The target is the divalent-cation tolerance protein CutA: MVQDEYIIVMTTVPSDVVGMRIANALLEKQLAPCVNMVGGVRSIYTWKGQVNDEAELILITKTRAALFEQVRAEIVANHPYECPEILAIPILAGHQPYLDWIGENTTPRANHPPTGPVGPVTRLT

The starting binder is a nanobody (VHH), numbered sequentially along its chain: QVQLVETGGGLVQPGGSLRLSCTASGFTSDIYDGTWYRQAPGKQRELVAVILVLLNTTNYTDSVRGRFTISRDNTKNMVYLQMNSLKPEDTAVYYCNVYPENSWGQGTQVTVSS

Backbone model:
């Protein structure tokens, strides 16, 4: 029930510059408040009948499950691959203030009508 | 419609420098990320450099890191690519792009040859 509210989205990128572009785009659109970039990844995979061995990075994006399709579409728009790896993993449990922070720092969906500016926004970072 | 015009390409000797300029017009937003791509004959277009507004940072593909510098001038709607220590491998047509607008210019040719 509550475990379907928050997710980690995992995606693999070919380079640091591509990863930074994707992370920046997700933060700009408030689709995620945090993206970790993990280097030192060696991807060994089969594609179009060939075995490939590439140095890559993994992006670990924390967001709300309701935003998955918007996150996926944004990653696709900024990813050089034909079929990028984009996987959602449900967060079974988490430190509640951190989960609350994810919710507070991601864009509302249609069931939260927009209002005018409220007071200053307090940043966690 | 955002329109992009790249200039500053040319023929240069190995070790030389060029400064590419990208003039962007038709913006409806003050906030945009600047990018440079390049495409050599018979190769795929590759991302070379980004300047990211939200993160207030720049980033580069490994083959140009330390040699190229992306910058922008918001008062003139300009994005620049300073290219130093040019190598024959840098020969390509260079394109700028701005995010989230999805527009491409005609590009500017850079040729590094002795």
């Amino acid at each position: 029930m509550v475990q379907d509210e928050y997710i980690i989205v995992m995606t693999t990128v070919p380079s640091d510059v591509v990863g930074m572009r994707i992370a920046n785009a997700l933060l700009e659109k408030q689709l995620a408040p945090c993206v970790n970039m993990v280097g030192g990844v060696r991807s060994i995979y089969t594609w179009k009948g060939q075995v490939n061995d590439e140095a890559e990075l993994i992006l670990i994006t924390k967001t709300r499950a309701a935003l998955f399709e918007q996150v996926r579409a944004e990653i696709v728009a900024n990813h050089p691959y034909e079929c990028p790896e984009i996987l959602a993993i449900p967060i079974l449990a988490g430190h509640q203030p951190y989960l609350d922070w994810i919710g507070e720092n991601t864009t509302p969906r249609a069931n939260h009508p927009p209002t005018g500016p409220v007071g200053p926004v307090t940043r966690l970072t | 419609q955002v329109q992009l015009v790249e200039t500053g390409g040319g023929l240069v000797q190995p070790g030389g420098s060029l400064r590419l300029s990208c003039t962007a017009s038709g913006f409806t937003s003050d906030i945009y990320d600047g990018t440079w791509y390049r495409q050599a004959p018979g190769k795929q277009r590759e991302l070379v450099a980004v300047i990211l507004v939200l993160l207030n940072t720049t980033n580069y593909t490994d083959s140009v890191r330390g040699r190229f510098t992306i910058s922008r001038d918001n008062t003139k709607n300009m994005v620049y690519l300073q290219m130093n220590s040019l190598k024959p491998e840098d020969t390509a047509v260079y394109y700028c792009n701005v995010y989230p607008e999805n527009s491409w210019g005609q590009g500017t040719q850079v040729t590094v040859s002795s």

All structures and binding outcomes here come from computation, and none from experiment.

## Variant 1: positions 35 and 99

What does T35->L/Y99->S do to the starting binder? It comes out ahead in the prediction and becomes the reference. In CDR1, leucine rests against the target's R21 as threonine did, offering more nonpolar surface to the arginine's long stem. In CDR3, serine gives up the tyrosine's contact with target A25 and its hydrogen bond to E74. The binder repositions, and its L55 gains contact with target M20. Neither mutation can be credited alone.

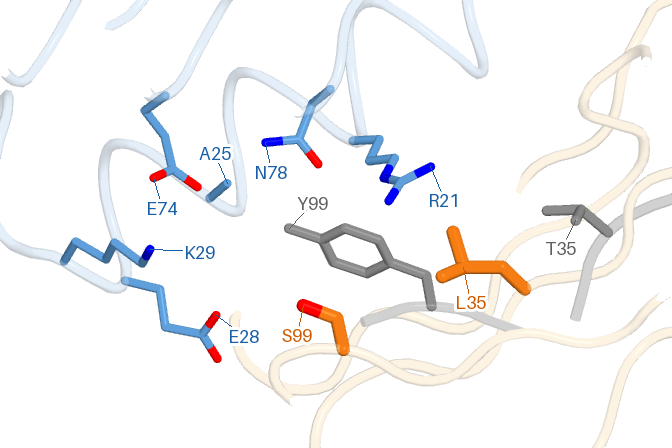
T35->L/Y99->S near target R21, A25 and E74, with old side chains in gray, new ones in orange and target residues in blue. Throughout, dashed lines are the polar contacts of just the one model drawn; only those that persist from model to model count as bonds in the text.

## Variant 2: positions 33 and 55

How does the binder fare with D33->S/L55->I? Predicted binding is greatly reduced, and no reliable binding mode emerges. In the reference, D33 in CDR1 hydrogen-bonds to target N24, while L55 in CDR2 lies against M20 and N24 and bonds to N24 through the backbone. A shorter serine or a differently branched isoleucine could disturb this hold on N24.

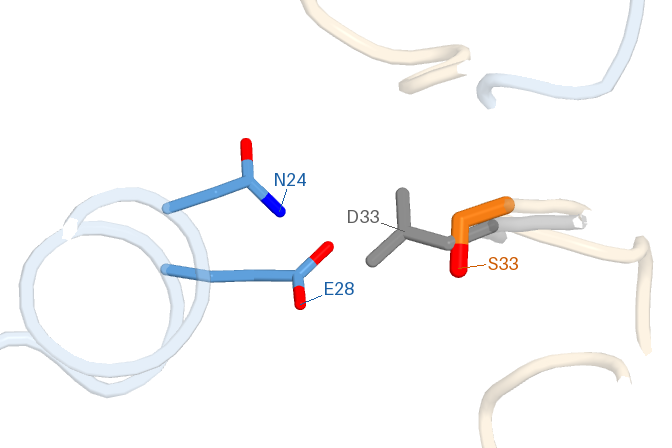
D33->S laid onto the earlier pose, beside target N24 and E28.

## Variant 3: positions 54 and 99

What follows from L54->I/S99->D? Predicted binding is greatly improved, making this the new reference. In CDR2, isoleucine keeps the leucine's contacts with target L27 and E28, and adds both contact with N24 and a backbone hydrogen bond to it. Where serine had no steady partner, D99 forms a salt bridge with target K29, despite the like charge of E74 nearby.

The binder also settles differently: its L52 reaches target R21, its P100 meets N78, and its E101 pairs with K29. The gain may be shared among these changes.

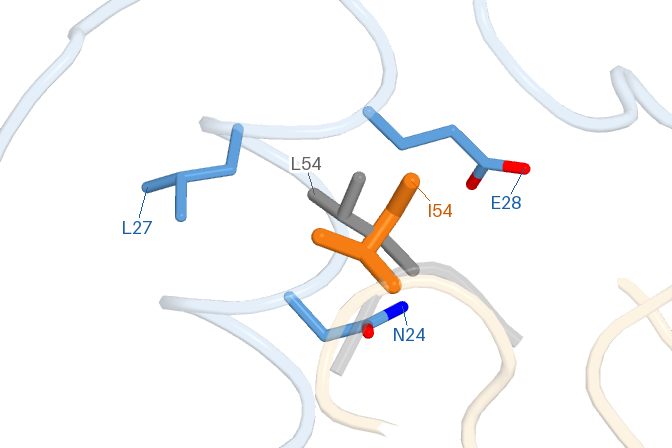
L54->I beside target N24, L27 and E28.

## Variant 4: positions 55 and 98

Does L55->I/V98->F alter the picture? Predicted binding is essentially unchanged, so the reference stays. Isoleucine retains the leucine's interactions with target M20 and N24 and adds A23, while phenylalanine in CDR3 only grazes R21, as valine did. The binder moves, and its N59 loses contact with target M20. Isoleucine seems tolerable here, which casts suspicion on D33->S in variant 2.

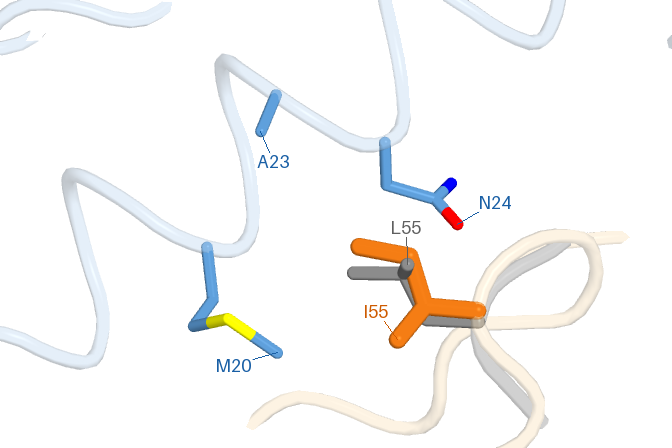
L55->I beside target M20, A23 and N24.

## Variant 5: positions 52 and 57

What happens with L52->Q/T57->W, both in CDR2? The variant comes out far behind in the prediction, without a dependable placement on the target. The reference's L52 nestles against target M20, R21 and N24, whereas its T57 just brushes M20. A polar amide may suit the leucine's site poorly, or tryptophan may be too bulky.

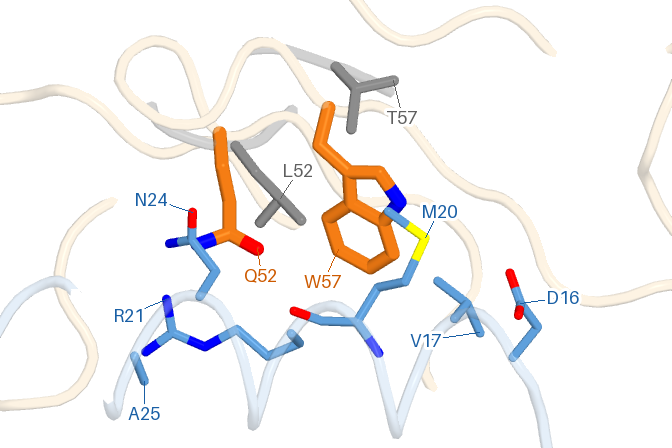
L52->Q/T57->W laid onto the earlier pose, near target M20, R21 and N24.

## Variant 6: positions 30 and 52

Where does D30->P/L52->R leave the binder? Far behind in the prediction, with no trustworthy complex. Proline removes the salt bridge from D30 in CDR1 to target R123 and restricts the loop's backbone. Arginine replaces the leucine lying against target R21, where another positive charge is plausibly unwelcome. Either could account for the loss.

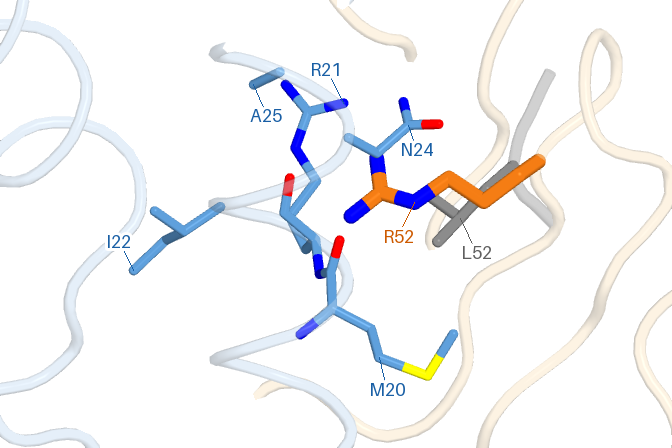
L52->R laid onto the earlier pose, near target M20, R21 and N24.

## Variant 7: positions 33 and 52

What is the effect of D33->Y/L52->N? Predicted binding is sharply reduced, and the binder's position becomes uncertain. In the current reference, D33 forms a salt bridge with target R21 as well as its hydrogen bond to N24, and L52 touches both residues. A large ring and a small polar amide thus change the partners of the same helical patch at once.

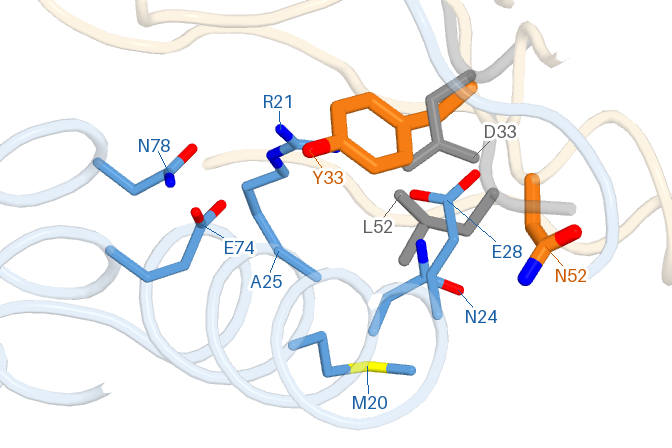
D33->Y/L52->N laid onto the earlier pose, near target M20, R21, N24 and E28.

## Variant 8: positions 54 and 99

How does I54->V/D99->N compare with the reference? It comes out far behind in the prediction and finds no convincing fit. Valine is a carbon short of the isoleucine that covers target N24, L27 and E28. Asparagine keeps the aspartate's shape but cannot form its salt bridge with target K29. Both changes are chemically modest, and their effects cannot be separated.

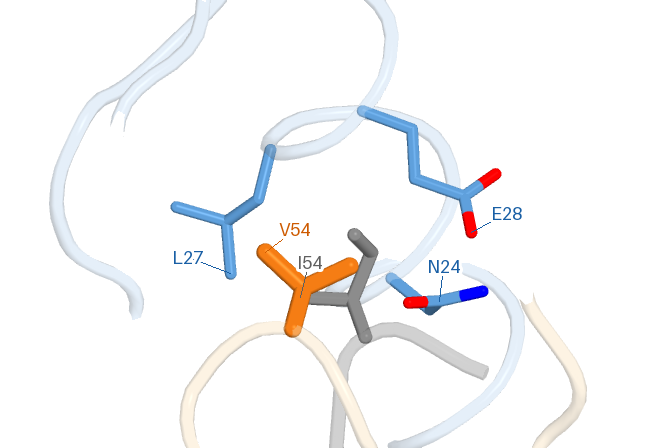
I54->V beside target N24, L27 and E28.

## Variant 9: positions 31 and 33

What comes of I31->F/D33->N in CDR1? Predicted binding is about unchanged, and the reference is kept. Phenylalanine loses the isoleucine's contact with target P120, and the binder's I54 no longer rests against N24. Asparagine gives up the salt bridge to target R21, but keeps the hydrogen bond to N24 and bonds to E28, whose charge the aspartate shared. This trade may explain why a neutral residue can serve at position 33.

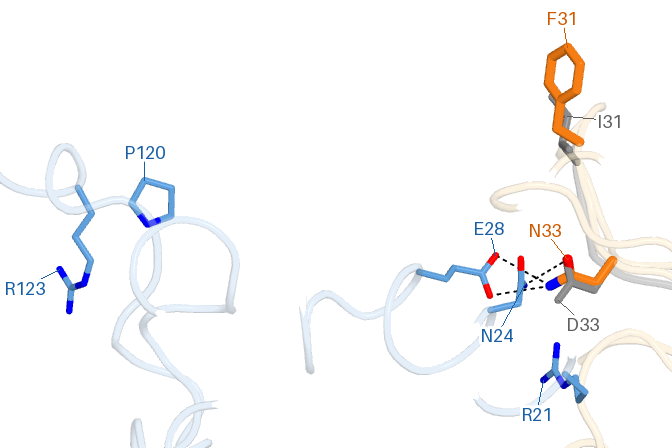
I31->F/D33->N near target R21, N24, E28 and P120.

## Variant 10: position 101

What does the charge reversal E101->K in CDR3 bring? Predicted binding is improved, and this becomes the reference. Glutamate paired with target K29 while sitting close to the negative E74. Lysine does the opposite, pairing with E74 while sitting close to K29, and keeps the contact with A77. The binder's D99 already pairs with K29, so the likely benefit is that each of these target charges now has its own partner.

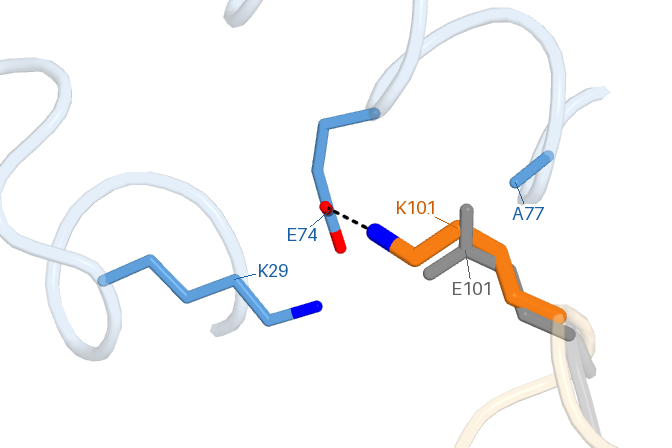
E101->K among target K29, E74 and A77.

## Variant 11: positions 33 and 98

How does the binder respond to D33->Y/V98->W? Predicted binding is heavily reduced, with no credible arrangement of the complex. Tyrosine replaces the aspartate that holds target R21 and N24, and tryptophan replaces a valine that only skims R21. Position 98 accepted phenylalanine earlier, so crowding at 33 is the likelier cause, though tryptophan is larger still.

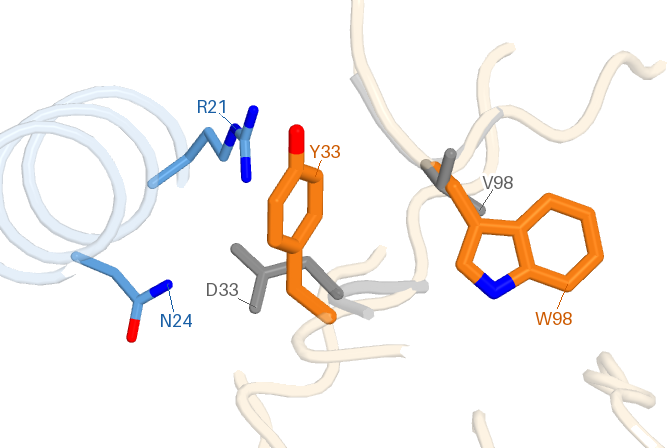
D33->Y/V98->W laid onto the earlier pose, beside target R21 and N24.

## Variant 12: positions 35 and 52

What about L35->I/L52->P? This pair comes out far behind in the prediction, leaving the binding mode unresolved. Both leucines lean on target R21, and L52 also meets M20 and N24. The replacements are nonpolar too, so shape is the probable issue: isoleucine branches nearer the backbone, and proline shortens the reach and may distort CDR2.

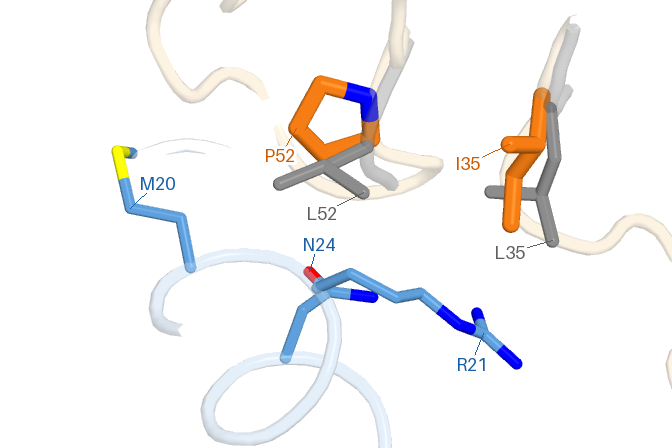
L35->I/L52->P laid onto the earlier pose, near target M20, R21 and N24.

## Variant 13: positions 35 and 100

What does L35->M/P100->V change? Predicted binding is greatly reduced. Methionine still touches target R21, but valine in CDR3 loses the proline's contacts with A77 and N78. The binder lands differently, and its D99 leaves target K29 for a salt bridge with R21, near the negative E28. Proline's rigidity may help hold the loop in place, although this pair does not isolate it.

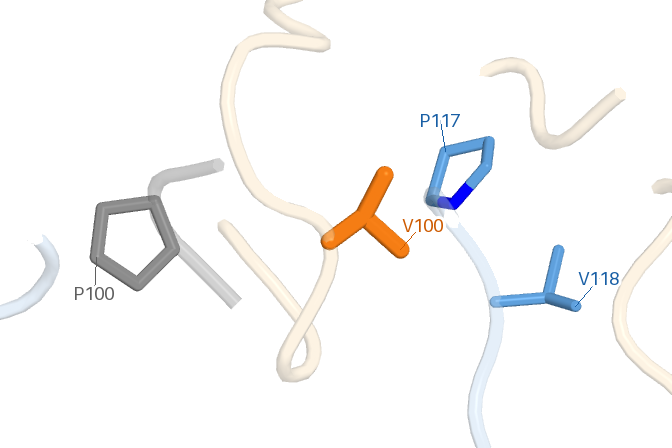
P100->V with the old binder laid onto the new pose, near target P117 and V118.

## Variant 14: positions 54 and 99

How does I54->P/D99->S turn out? It falls far behind in the prediction and cannot be placed with confidence. Proline has no backbone NH and less reach, which could disrupt the isoleucine's backbone hydrogen bond to target N24 and its contacts with L27 and E28. Serine also removes the charge that pairs with target K29.

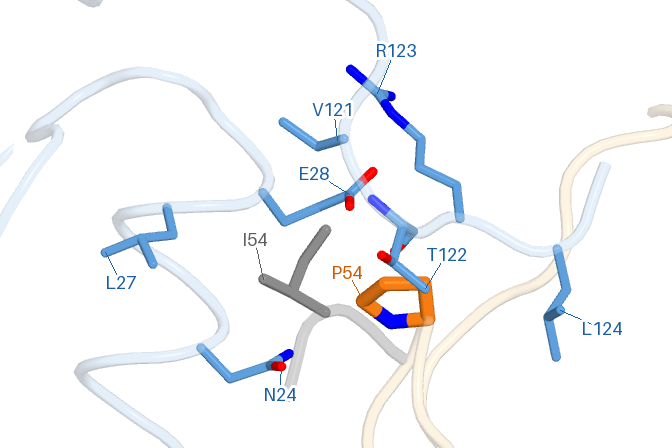
I54->P laid onto the earlier pose, near target N24, L27 and E28.

## Variant 15: position 99

What does D99->T do by itself? Predicted binding is reduced. The salt bridge with target K29 gives way to a glancing contact with R21, and the binder's I54 loses its side-chain fit against N24. Escaping the like charge of target E74 apparently does not repay these losses.

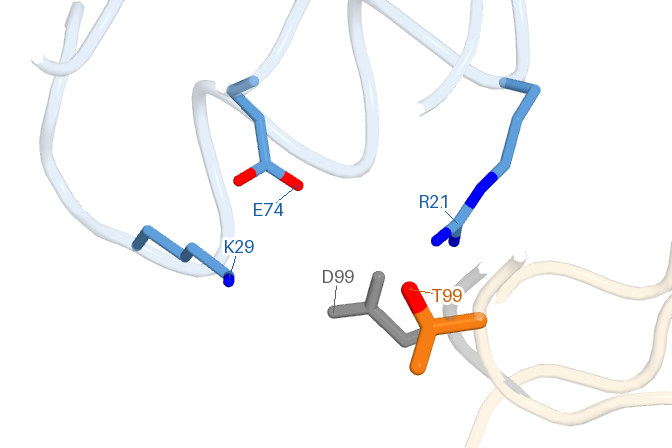
D99->T near target R21, K29 and E74.

## Variant 16: position 33

What is the result of lengthening the side chain with D33->E? The variant comes out behind in the prediction. Glutamate keeps the salt bridge to target R21 and the hydrogen bond to N24, but its charge lies close to E28. Repulsion and a poorer fit of the longer chain may both contribute.

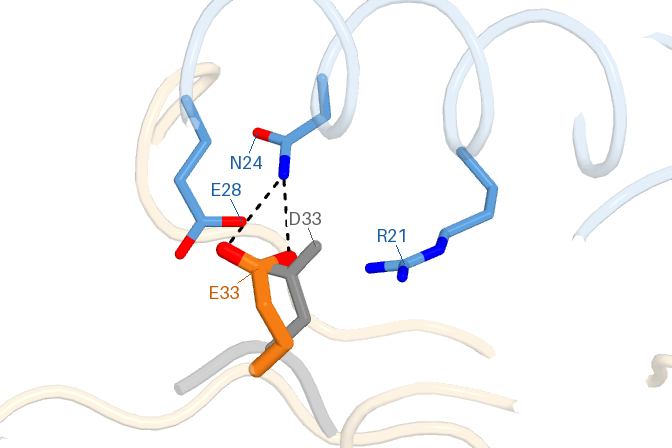
D33->E beside target R21, N24 and E28.

## Variant 17: position 99

How does D99->H perform? Predicted binding is reduced by a wide margin. Histidine hydrogen-bonds to target E74 instead of pairing with K29, and the binder's K101 loses its salt bridge to E74. Disrupting both charge pairs may be why this costs more than threonine did.

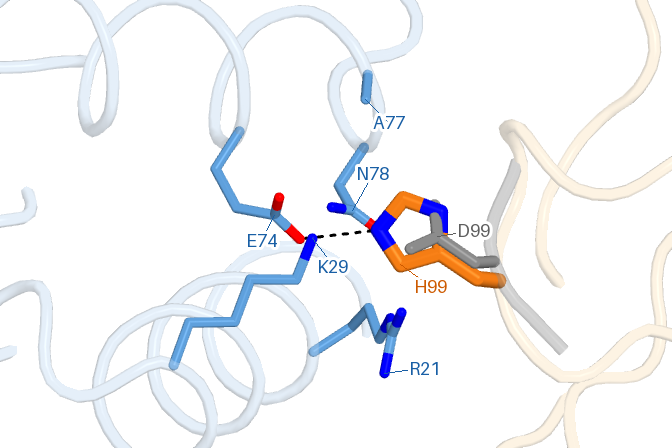
D99->H near target K29, E74, A77 and N78.

## Variant 18: position 33

What happens with D33->Q alone? It comes out far behind in the prediction, with no reliable docking position. Glutamine lacks the charge that pairs with target R21, and its extra length may spoil the bond to N24. Neutral asparagine was tolerated alongside I31->F, and charged glutamate cost less than this, so the site seems to favor the shorter length, with charge softening a misfit.

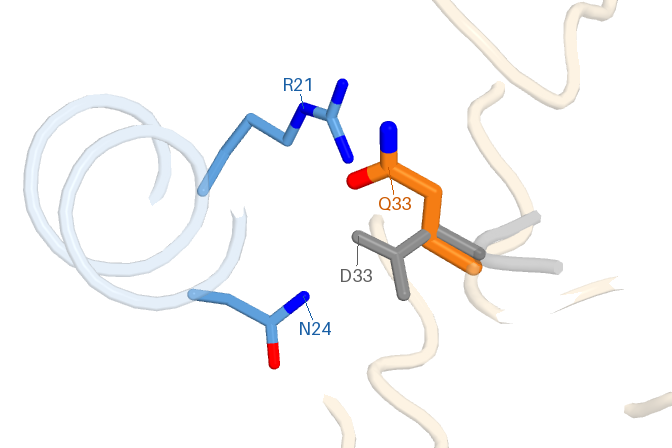
D33->Q laid onto the earlier pose, beside target R21 and N24.

## Variant 19: positions 35 and 54

What follows from L35->E/I54->R? Predicted binding is greatly reduced, and no well-defined complex forms. The reference's L35 lies against target R21, and its I54 against N24, L27 and E28. Although the new charges look complementary to R21 and E28, both replace nonpolar contacts, and the cost of shielding a charge from water may outweigh any attraction.

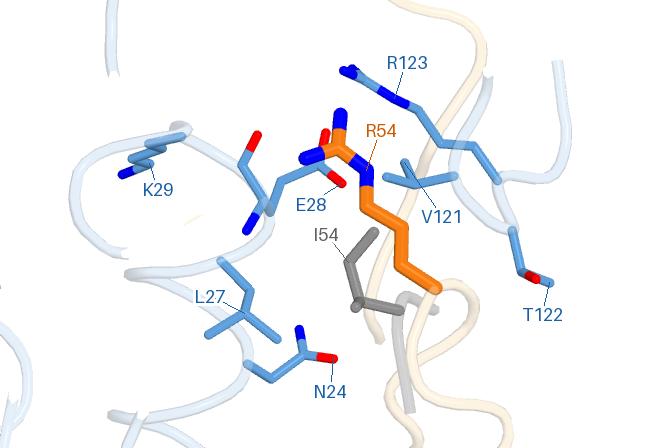
I54->R laid onto the earlier pose, near target N24, L27, E28 and K29.

## The resulting design

The best design is variant 10, which carries T35->L/L54->I/Y99->D/E101->K. It comes out far ahead of the starting binder in the prediction, and its interface is modelled with confidence.

Its sequence is: QVQLVETGGGLVQPGGSLRLSCTASGFTSDIYDGLWYRQAPGKQRELVAVILVILNTTNYTDSVRGRFTISRDNTKNMVYLQMNSLKPEDTAVYYCNVDPKNSWGQGTQVTVSS

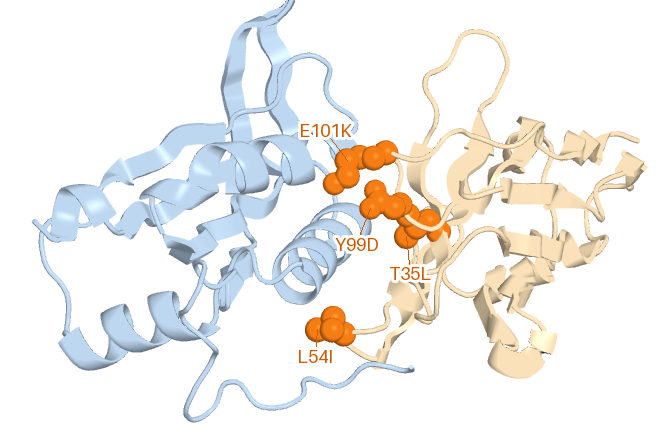
The whole final complex, with the target in pale blue, the binder in pale orange and side chains that differ from the start as orange spheres.

## What CutA asks of a binder

The predictions favor nonpolar side chains along the target's helical face from V17 to E28. Binder L35 and L52 rest against R21, L52 and L55 cover M20, and I54 covers L27 and E28, with both I54 and L55 making backbone hydrogen bonds to N24. Every variant that replaces L52 or I54 falls far behind, though each includes a second mutation. Binder L47, V50 and N59, which were never varied, touch target V17, and N59 also hydrogen-bonds to D16.

At binder position 33, the predictions favor a side chain the size of aspartate, or possibly asparagine, that can bond to target N24. In CDR3 they favor a negative D99 for target K29, a positive K101 for E74, and P100 between them against A77 and N78.

The changes to avoid, on this computed evidence, are longer or aromatic side chains at 33, polar residues or proline at 52 and 54, and anything that breaks the charge pairs of CDR3.